Student: How does a small protein grip a surface where aromatic rings and proline lie among polar and charged side chains?

Tutor: It has to cover the greasy parts while leaving polar groups a partner or access to water. That is the problem at this site on dihydrofolate reductase from Gammaproteobacteria. Every structure and binding outcome here comes from computation, not measurement.

Student: The target sequence is MEITLIAALNNAYTIGINQSLPWHLPKDLKFFMDTTKHHTIIMGRKTFESIGKPLPHRRNIVITSQKLTVDGIELYSSLTDALNACKDDKEVFITGGSRIYQEALPIATKMYLTFVNSWDEGDTYFPYFNPHHWTRANIQYIEKDDKHAFDFSFQTFIKKKAC

The starting binder, an 84-residue miniprotein and our initial parent sequence, is MKKKKPLTIKEIDKLALKFLEENKELIKKGFDDEEEEEKIFEELYEKFMEELKEYIPKNGKFSEATLYYAKTSFVFFYDEKKNQ

Modelled complex:
């Protein structure tokens, strides 16, 4: 099973501020929605609350010890339990927040990271990862324009096999 | 030495790529010997990080995140150059 982190982070490794993104990048949203469509997404409770509703056309899993009464989501108390519920999946996406990225990073097999050229500091951050453990399979630069206030890059990372 | 505002991710990538292109013949010498390659990598990494110091403001330094991105950019471009 592929365990894929998908995130956007900036020059300060910020992924969020006050439960929202500090940027608006339609092409990054489209990439996220297209990439995760028809797959399972796994997120923490705060990330789900910031989205406000389950995302359509994919299996929505929320990690929380709280009881939530929301149609269209599955609840688990841990990342391990969530992953056990996905054992028949070919690929699952870890979509945040910071704590869930940290827990998943050691067992992740792929990452889709969007690096945004902005300096906004926030209250949630993407974990540092050891680049020697990863191979960059792709990088694509996107220039700012009338709909994108910042330059950014899409980068794809594949976990190296243990030596 | 002229100091500028903190480097963007794109500027760091350009510096890493330029540095590694200028040193590609040295990188090629290590392809056949894992121990020699490791020594070449460490030497080039130290030189690259030292050149980045010229972009640090006189009274400041790169943020921890910026330095960490610079390391990651260097590692990935080094690996890519090695495969050319």
């Amino acid at each position: 099973m592929e365990i894929t982190l998908i995130a956007a982070l900036n020059n300060a490794y910020t992924i969020g501020i006050n439960q929202s993104l500090p940027w608006h990048l339609p092409k990054d949203l489209k990439f996220f929605m297209d990439t995760t469509k028809h797959h399972t997404i796994i997120m923490g409770r705060k990330t789900f609350e910031s989205i406000g509703k389950p995302l359509p056309h994919r299996r929505n899993i929320v990690i929380t010890s709280q009881k939530l009464t929301v149609d269209g989501i599955e609840l688990y108390s841990s990342l391990t339990d969530a992953l056990n519920a996905c054992k028949d999946d070919k690929e699952v996406f870890i979509t945040g927040g910071s704590r869930i990225y940290q827990e998943a990073l050691p067992i992740a097999t792929k990452m889709y990271l969007t690096f945004v050229n902005s300096w906004d500091e926030g209250d949630t951050y993407f974990p540092y990862f050891n680049p020697h453990h990863w191979t960059r399979a792709n990088i694509q630069y996107i220039e700012k324009d009338d709909k994108h206030a910042f330059d950014f890059s899409f980068q794809t990372f594949i976990k190296k096999k243990a030596c | 030495m002229k100091k500028k505002k903190p480097l963007t991710i794109k500027e760091i990538d350009k510096l890493a790529l330029k540095f590694l292109e200028e040193n590609k013949e040295l990188i090629k010498k290590g392809f056949d010997d894992e121990e020699e390659e490791e020594k070449i990598f460490e030497e080039l990494y130290e030189k690259f990080m030292e050149e980045l110091k010229e972009y640090i403001p006189k009274n400041g330094k790169f943020s921890e995140a910026t330095l960490y991105y610079a390391k990651t950019s260097f590692v990935f471009f080094y690996d890519e150059k090695k495969n050319q």

The first design makes Y68M, V75Y, D79Y and E80L in binder helix 3. Y68 packs against target Y128 and F129 and hydrogen-bonds to the F129 backbone. V75 touches target P131 and H132, while D79 and E80 form salt bridges with target K160 and R136. Do these mutations disrupt association?

Tutor: Yes, severely, the prediction says, and no reliable complex emerges. Losing a ring, its hydrogen bond and both acids could explain that, but the individual costs are unknown.

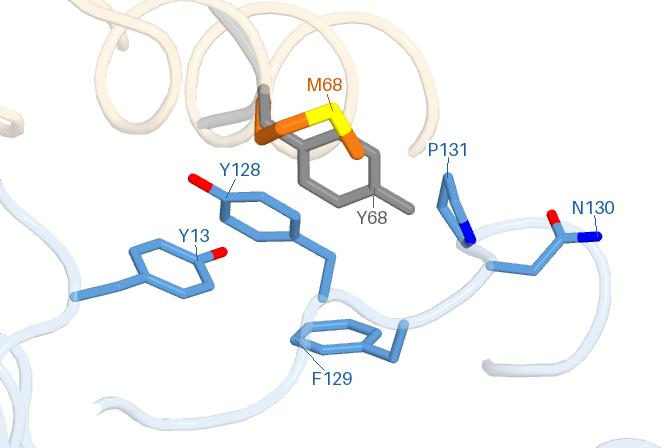
Y68M near target Y128, F129 and P131, with the old side chain gray, the new one orange and target residues blue. These views use one predicted model apiece and draw its polar contacts as dashes; the text counts only contacts that most of the models share.

Student: Next are D13E and F76Y. D13, in helix 1, touches and hydrogen-bonds to target Y141. F76, in helix 3, lies against target F129, P131, W134, T135, R136 and F157. True or false: this pair would favor binding.

Tutor: False; predicted binding is far worse, with no dependable placement. The longer acid might overshoot Y141, or the added hydroxyl might suit the largely nonpolar patch poorly.

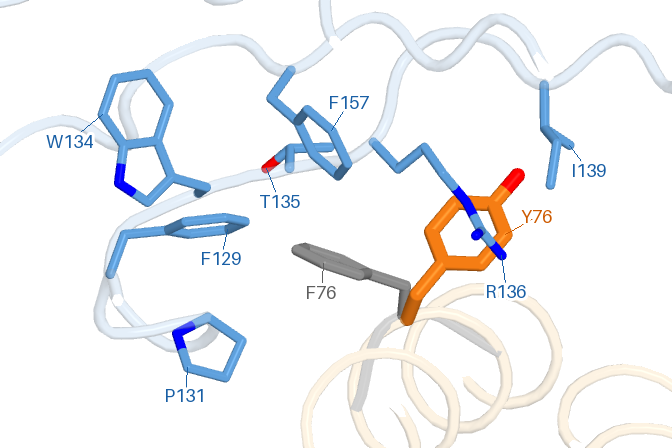
F76Y laid onto the parent's pose, near target P131, W134, R136 and F157.

Student: K10, in helix 1, pairs with target E143, and T72, in helix 3, touches target P131. Would K10R with T72M be a gain or a loss?

Tutor: A predicted gain, and this becomes the parent sequence. R10 keeps the salt bridge and also lies against target Y141, while M72 reaches target F115 and F129 as well as P131. Both probably cover more aromatic surface, though neither is isolated. Binder I9 loses a backbone hydrogen bond to target N117, and binder A65 leaves target Y13.

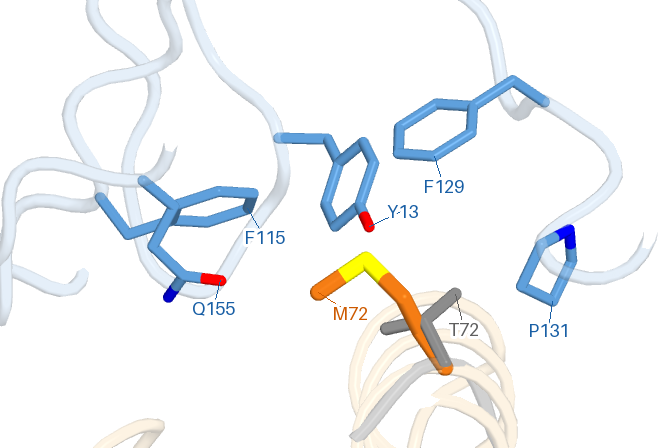
T72M near target F115, F129 and P131.

Student: In helix 3, A65 touches target A12 and makes a backbone hydrogen bond to Y128, K71 grazes target H132, and V75 covers P131 and H132. Would A65L, K71E and V75A be a step backward?

Tutor: Yes, a large one in the model, which cannot place the binder convincingly. Leucine may crowd a close approach, alanine may leave a gap, or the charge reversal may matter.

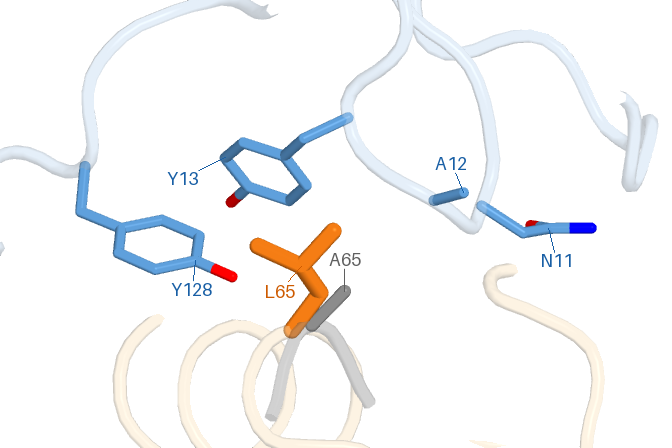
A65L laid onto the parent's pose, near target A12, Y13 and Y128.

Student: Consider F41Y, Y68W, Y69F and K71R. F41, in helix 2, touches target H132, which K71 brushes. Y68 holds target Y128 and F129, and Y69 touches target F115 and hydrogen-bonds to Q155. Is association disrupted?

Tutor: No, predicted association is about the same, so the parent stays. Y41 still touches H132, and W68 keeps the F129 backbone bond while adding target Y13. F69 trades its hydrogen bond for packing with target N11 and Y13. R71 touches P131 and hydrogen-bonds to target N130, but binder M72 leaves F129. Gains and losses may cancel.

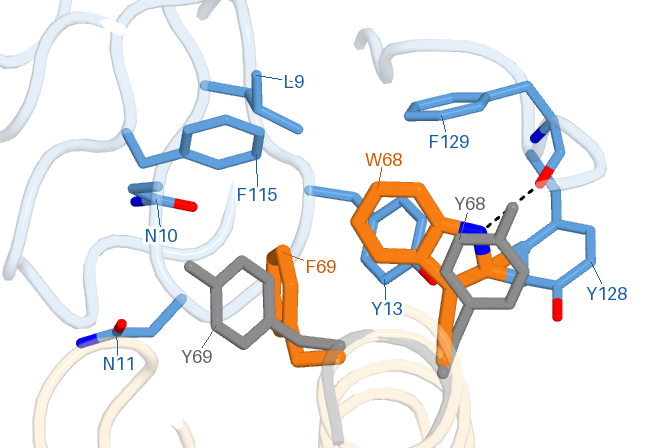
Y68W and Y69F near target Y13, F115, Y128 and F129.

Student: R10 engages target Y141 and E143, K71 skims H132, and D79 pairs with K160. True or false: R10T, K71L and D79S would favor binding.

Tutor: False; they are predicted to disfavor it strongly, leaving no trustworthy complex. These short polar replacements at 10 and 79 cannot form salt bridges, a plausible cause, although K71L may contribute.

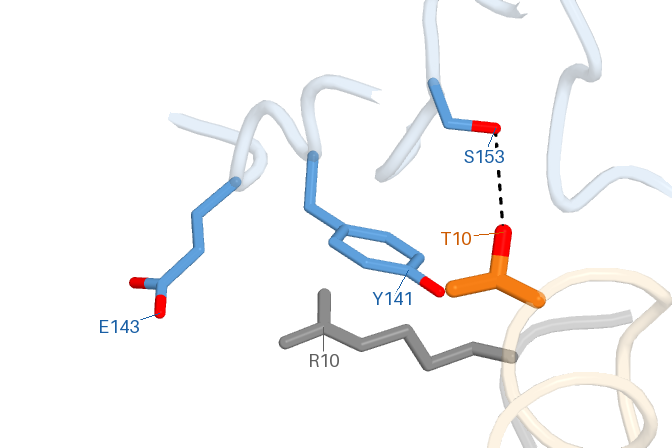
R10T near target Y141, E143 and S153.

Student: P6, in the binder's opening loop, touches target W119. F76 covers the patch around target W134, and E80 pairs with R136. Are P6Y, F76Y and E80L a gain or a loss?

Tutor: Neither, by prediction, and they are not kept. Y6 still meets W119, Y76 retains only R136, and L80 has no stable partner. Binder D13 now pairs with R136, and binder K61 and F62 reach target Y125 and A12, perhaps compensating. So F76Y can be tolerated, which casts more suspicion on D13E earlier.

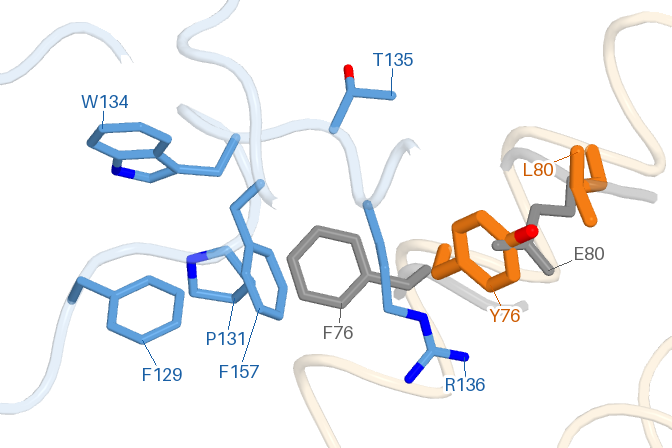
F76Y and E80L near target P131, W134, R136 and F157.

Student: Would D13F and Y68L be a step backward? D13 hydrogen-bonds to target Y141, and Y68 sits against Y128 and F129, bonding to the latter's backbone.

Tutor: Yes, modelled binding worsens sharply and the pose becomes uncertain. Neither new side chain can hydrogen-bond, so greasiness alone may be insufficient at one or both positions.

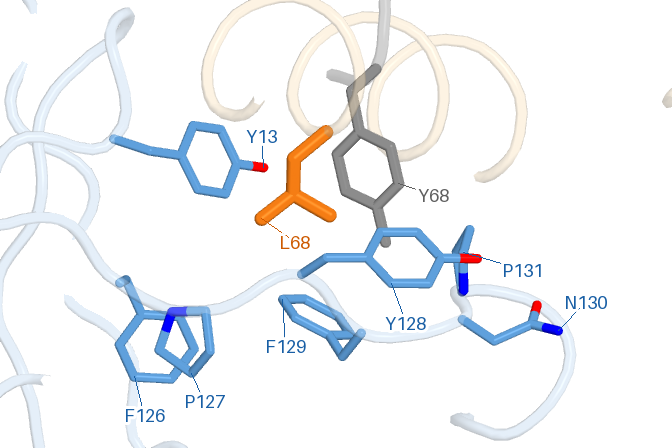
Y68L near target Y13, Y128 and F129.

Student: Loop residue L7 grazes target W119, D13 meets Y141, F41 meets H132, and Y68 meets Y128 and F129. Do L7F, D13T, F41Y and Y68E disrupt association?

Tutor: Yes, predicted association is far poorer, without a credible arrangement. F41Y appeared in a neutral design, so I suspect 13 and 68 more. Glutamate offers neither a ring nor a donor for a backbone carbonyl.

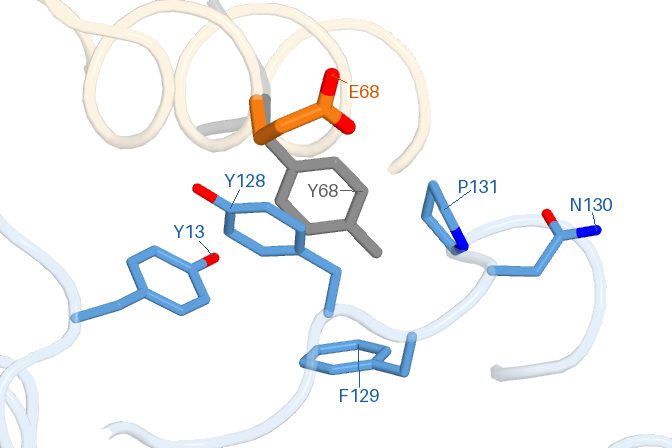
Y68E laid onto the parent's pose, near target Y128 and F129.

Student: True or false: L7A with F76I would favor binding. L7 only brushes target W119, whereas F76 spans the patch including P131, W134 and F157.

Tutor: False; the model strongly disfavors it and finds no reliable pose. Branched isoleucine may fit poorly where a flat ring lay, but L7A could also matter.

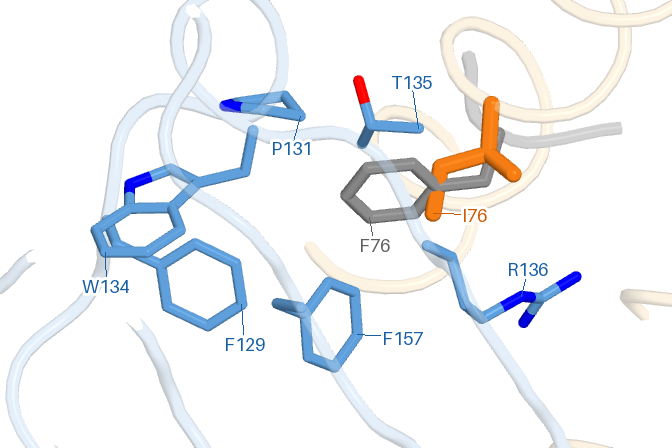
F76I near target P131, W134, R136 and F157.

Student: P6 touches target W119. I9 packs with target N11 and F115, its backbone bonding to N11. I40, in helix 2, has no lasting target contact. Would P6F, I9H and I40V be a gain or a loss?

Tutor: A gain in predicted binding, giving a new parent sequence. F6 lies against W119, H9 keeps the packing and hydrogen-bonds to N11, and V40 stays off the interface. A ring may suit tryptophan, and histidine combines a flat face with polar atoms, but the credit cannot be divided.

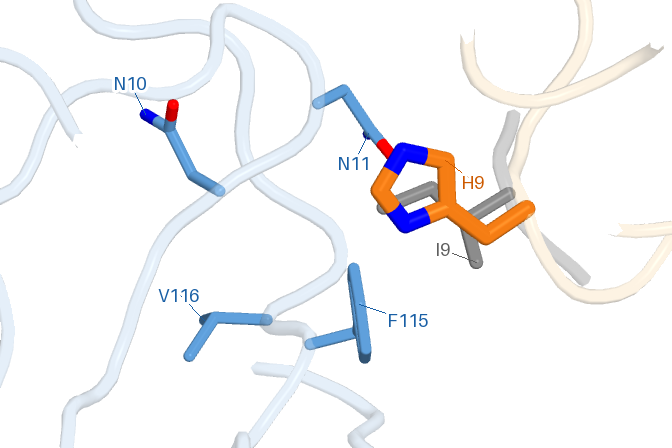
I9H near target N11 and F115.

Student: Loop residue T8 touches target N117, and A65 touches A12. M72 now contacts target F115, F129, P131 and F157, beside F76 on the W134 patch. Would T8Y, A65I, M72W and F76Y be a step backward?

Tutor: Yes, a large predicted one, with no convincing complex. Every side chain grows, so crowding is plausible, particularly where rigid tryptophan replaces flexible methionine.

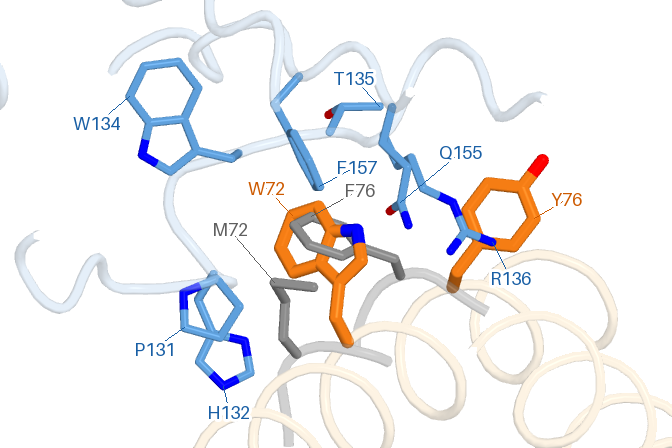
M72W and F76Y near target P131, W134, Q155 and F157.

Student: V75 covers target P131 and H132, F76 covers the W134 patch, and F77 touches target R136. Do V75T, F76P and F77K disrupt association?

Tutor: Yes, heavily in the prediction, and the placement is unreliable. Proline within helix 3 probably distorts it, while lysine puts positive charge near arginine and threonine makes a greasy contact more polar.

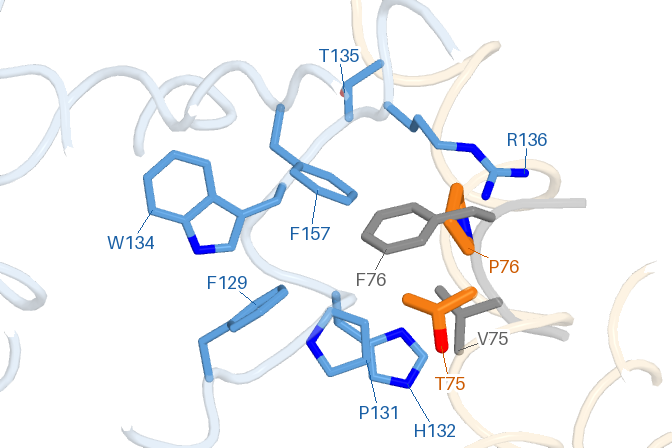
F76P and V75T laid onto the parent's pose, near target P131, H132 and W134.

Student: H9 hydrogen-bonds to target N11 and Y69 to Q155, both also touching F115, while F77 meets R136. True or false: H9L, Y69H and F77L would favor binding.

Tutor: False; predicted binding declines. L9 keeps the packing but bonds to N11 only through its backbone. H69 stays on F115 and switches its hydrogen bond to target Y13, and L77 scarcely reaches R136. Weakened polar pairing or lost ring surface may outweigh new contacts from binder F62.

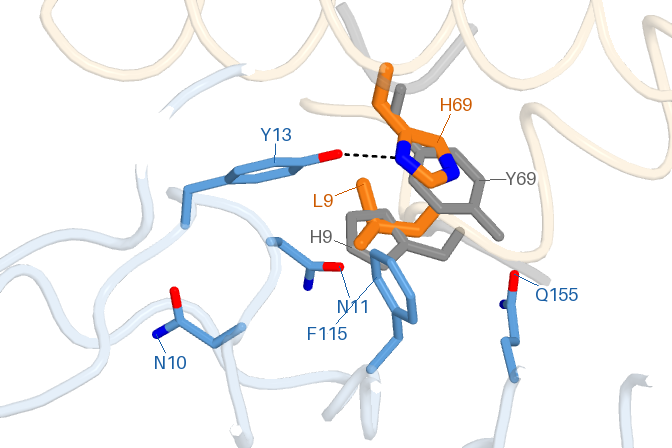
H9L and Y69H near target N11, Y13, F115 and Q155.

Student: T8 touches target N117, and E80 pairs with R136. Are T8I and E80A a gain or a loss?

Tutor: A predicted loss. I8 still touches N117, but A80 has no partner and binder F77 also leaves R136. Neglecting that arginine may cost something: when E80L appeared in a neutral design, D13 took over the salt bridge. T8I could also contribute.

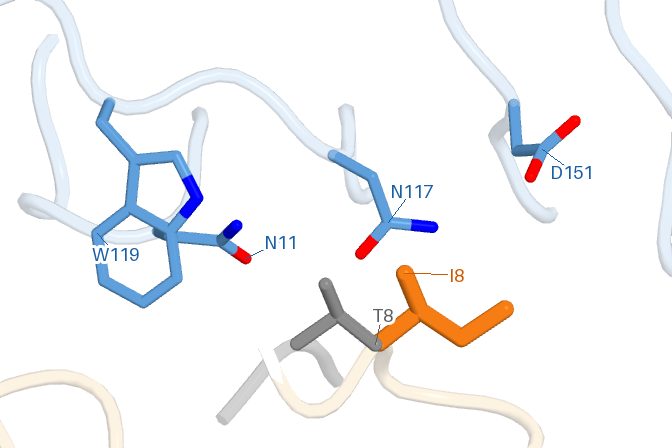
T8I near target N11, N117 and W119.

Student: Would F76A and E80P be a step backward? F76 contacts target P131, W134, T135, R136 and F157, and E80 pairs with R136.

Tutor: Yes, expected binding worsens, though a pose survives. A76 touches only R136, P80 has no steady contact, and binder D79 loses target K160. D13 picks up R136, apparently not enough to offset the uncovered patch and possible helix distortion.

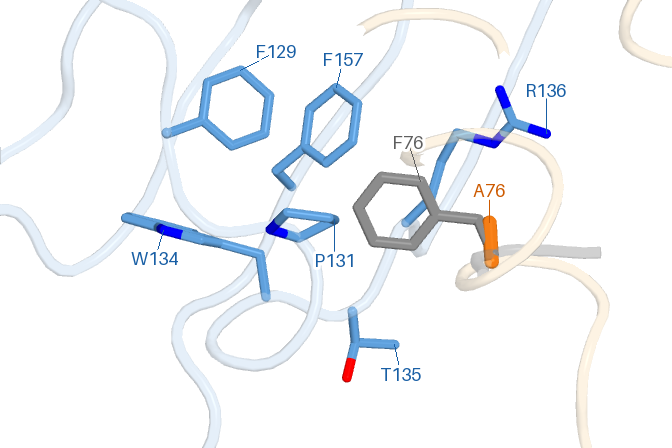
F76A near target P131, W134, R136 and F157.

Student: A65 touches target A12, and K71 skims target P131 and H132. L17, in helix 1, and terminal Q84 have no lasting target contacts. Do L17A, A65P, K71Y and Q84E disrupt association?

Tutor: No, association is predicted to improve, and all are kept. P65 touches A12 and Y13, Y71 packs against P131 and hydrogen-bonds to H132, and A17 and E84 remain off the interface. Binder D13 gains a salt bridge to R136, while F77 leaves it. Compact proline may suit the beginning of helix 3, and tyrosine supplies both ring and hydroxyl, but no mutation is isolated.

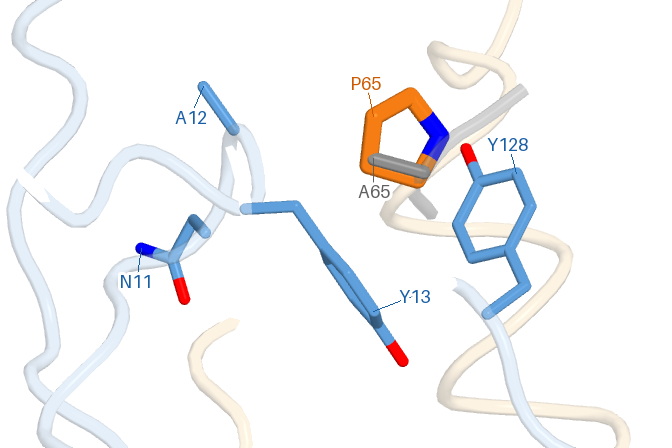
A65P near target A12, Y13 and Y128.

Student: Which design is best overall?

Tutor: That one, with far better predicted binding than the start and a confidently modelled interface. It carries P6F, I9H, K10R, L17A, I40V, A65P, K71Y, T72M and Q84E, giving MKKKKFLTHREIDKLAAKFLEENKELIKKGFDDEEEEEKVFEELYEKFMEELKEYIPKNGKFSEPTLYYAYMSFVFFYDEKKNE

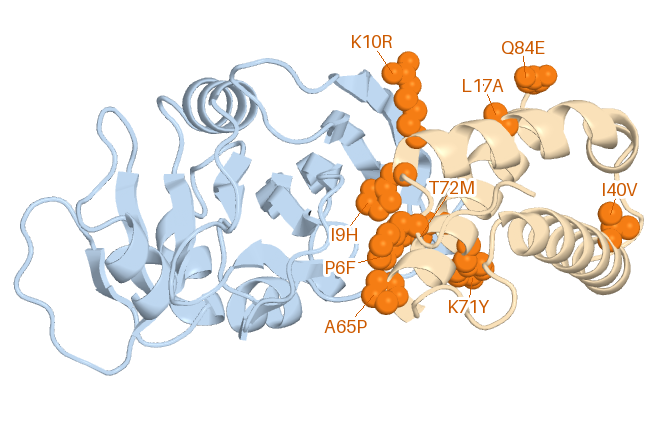
The final complex, with the target pale blue, the binder pale orange and side chains that differ from the start as orange spheres.

Student: So what does this target want from a binder?

Tutor: The predictions favor a largely nonpolar face on helix 3. That means a compact residue at 65, a hydrogen-bonding aromatic at 68 for target Y128 and F129, and a ring at 69 for F115. Around target P131, they favor tyrosine at 71, methionine at 72, valine at 75 and phenylalanine at 76, although tyrosine at 76 is tolerated in one setting.

Beyond that face, they favor phenylalanine at 6 for target W119, histidine at 9 for N11, arginine at 10 for E143, aspartate at 13 for Y141 and R136, and aspartate at 79 for K160.

They argue against replacing D13, removing the ring at 68, placing leucine or isoleucine at 65, putting proline at 76 or 80, and leaving target charges unpaired. Because mutations always came in groups, each single-position preference remains an inference.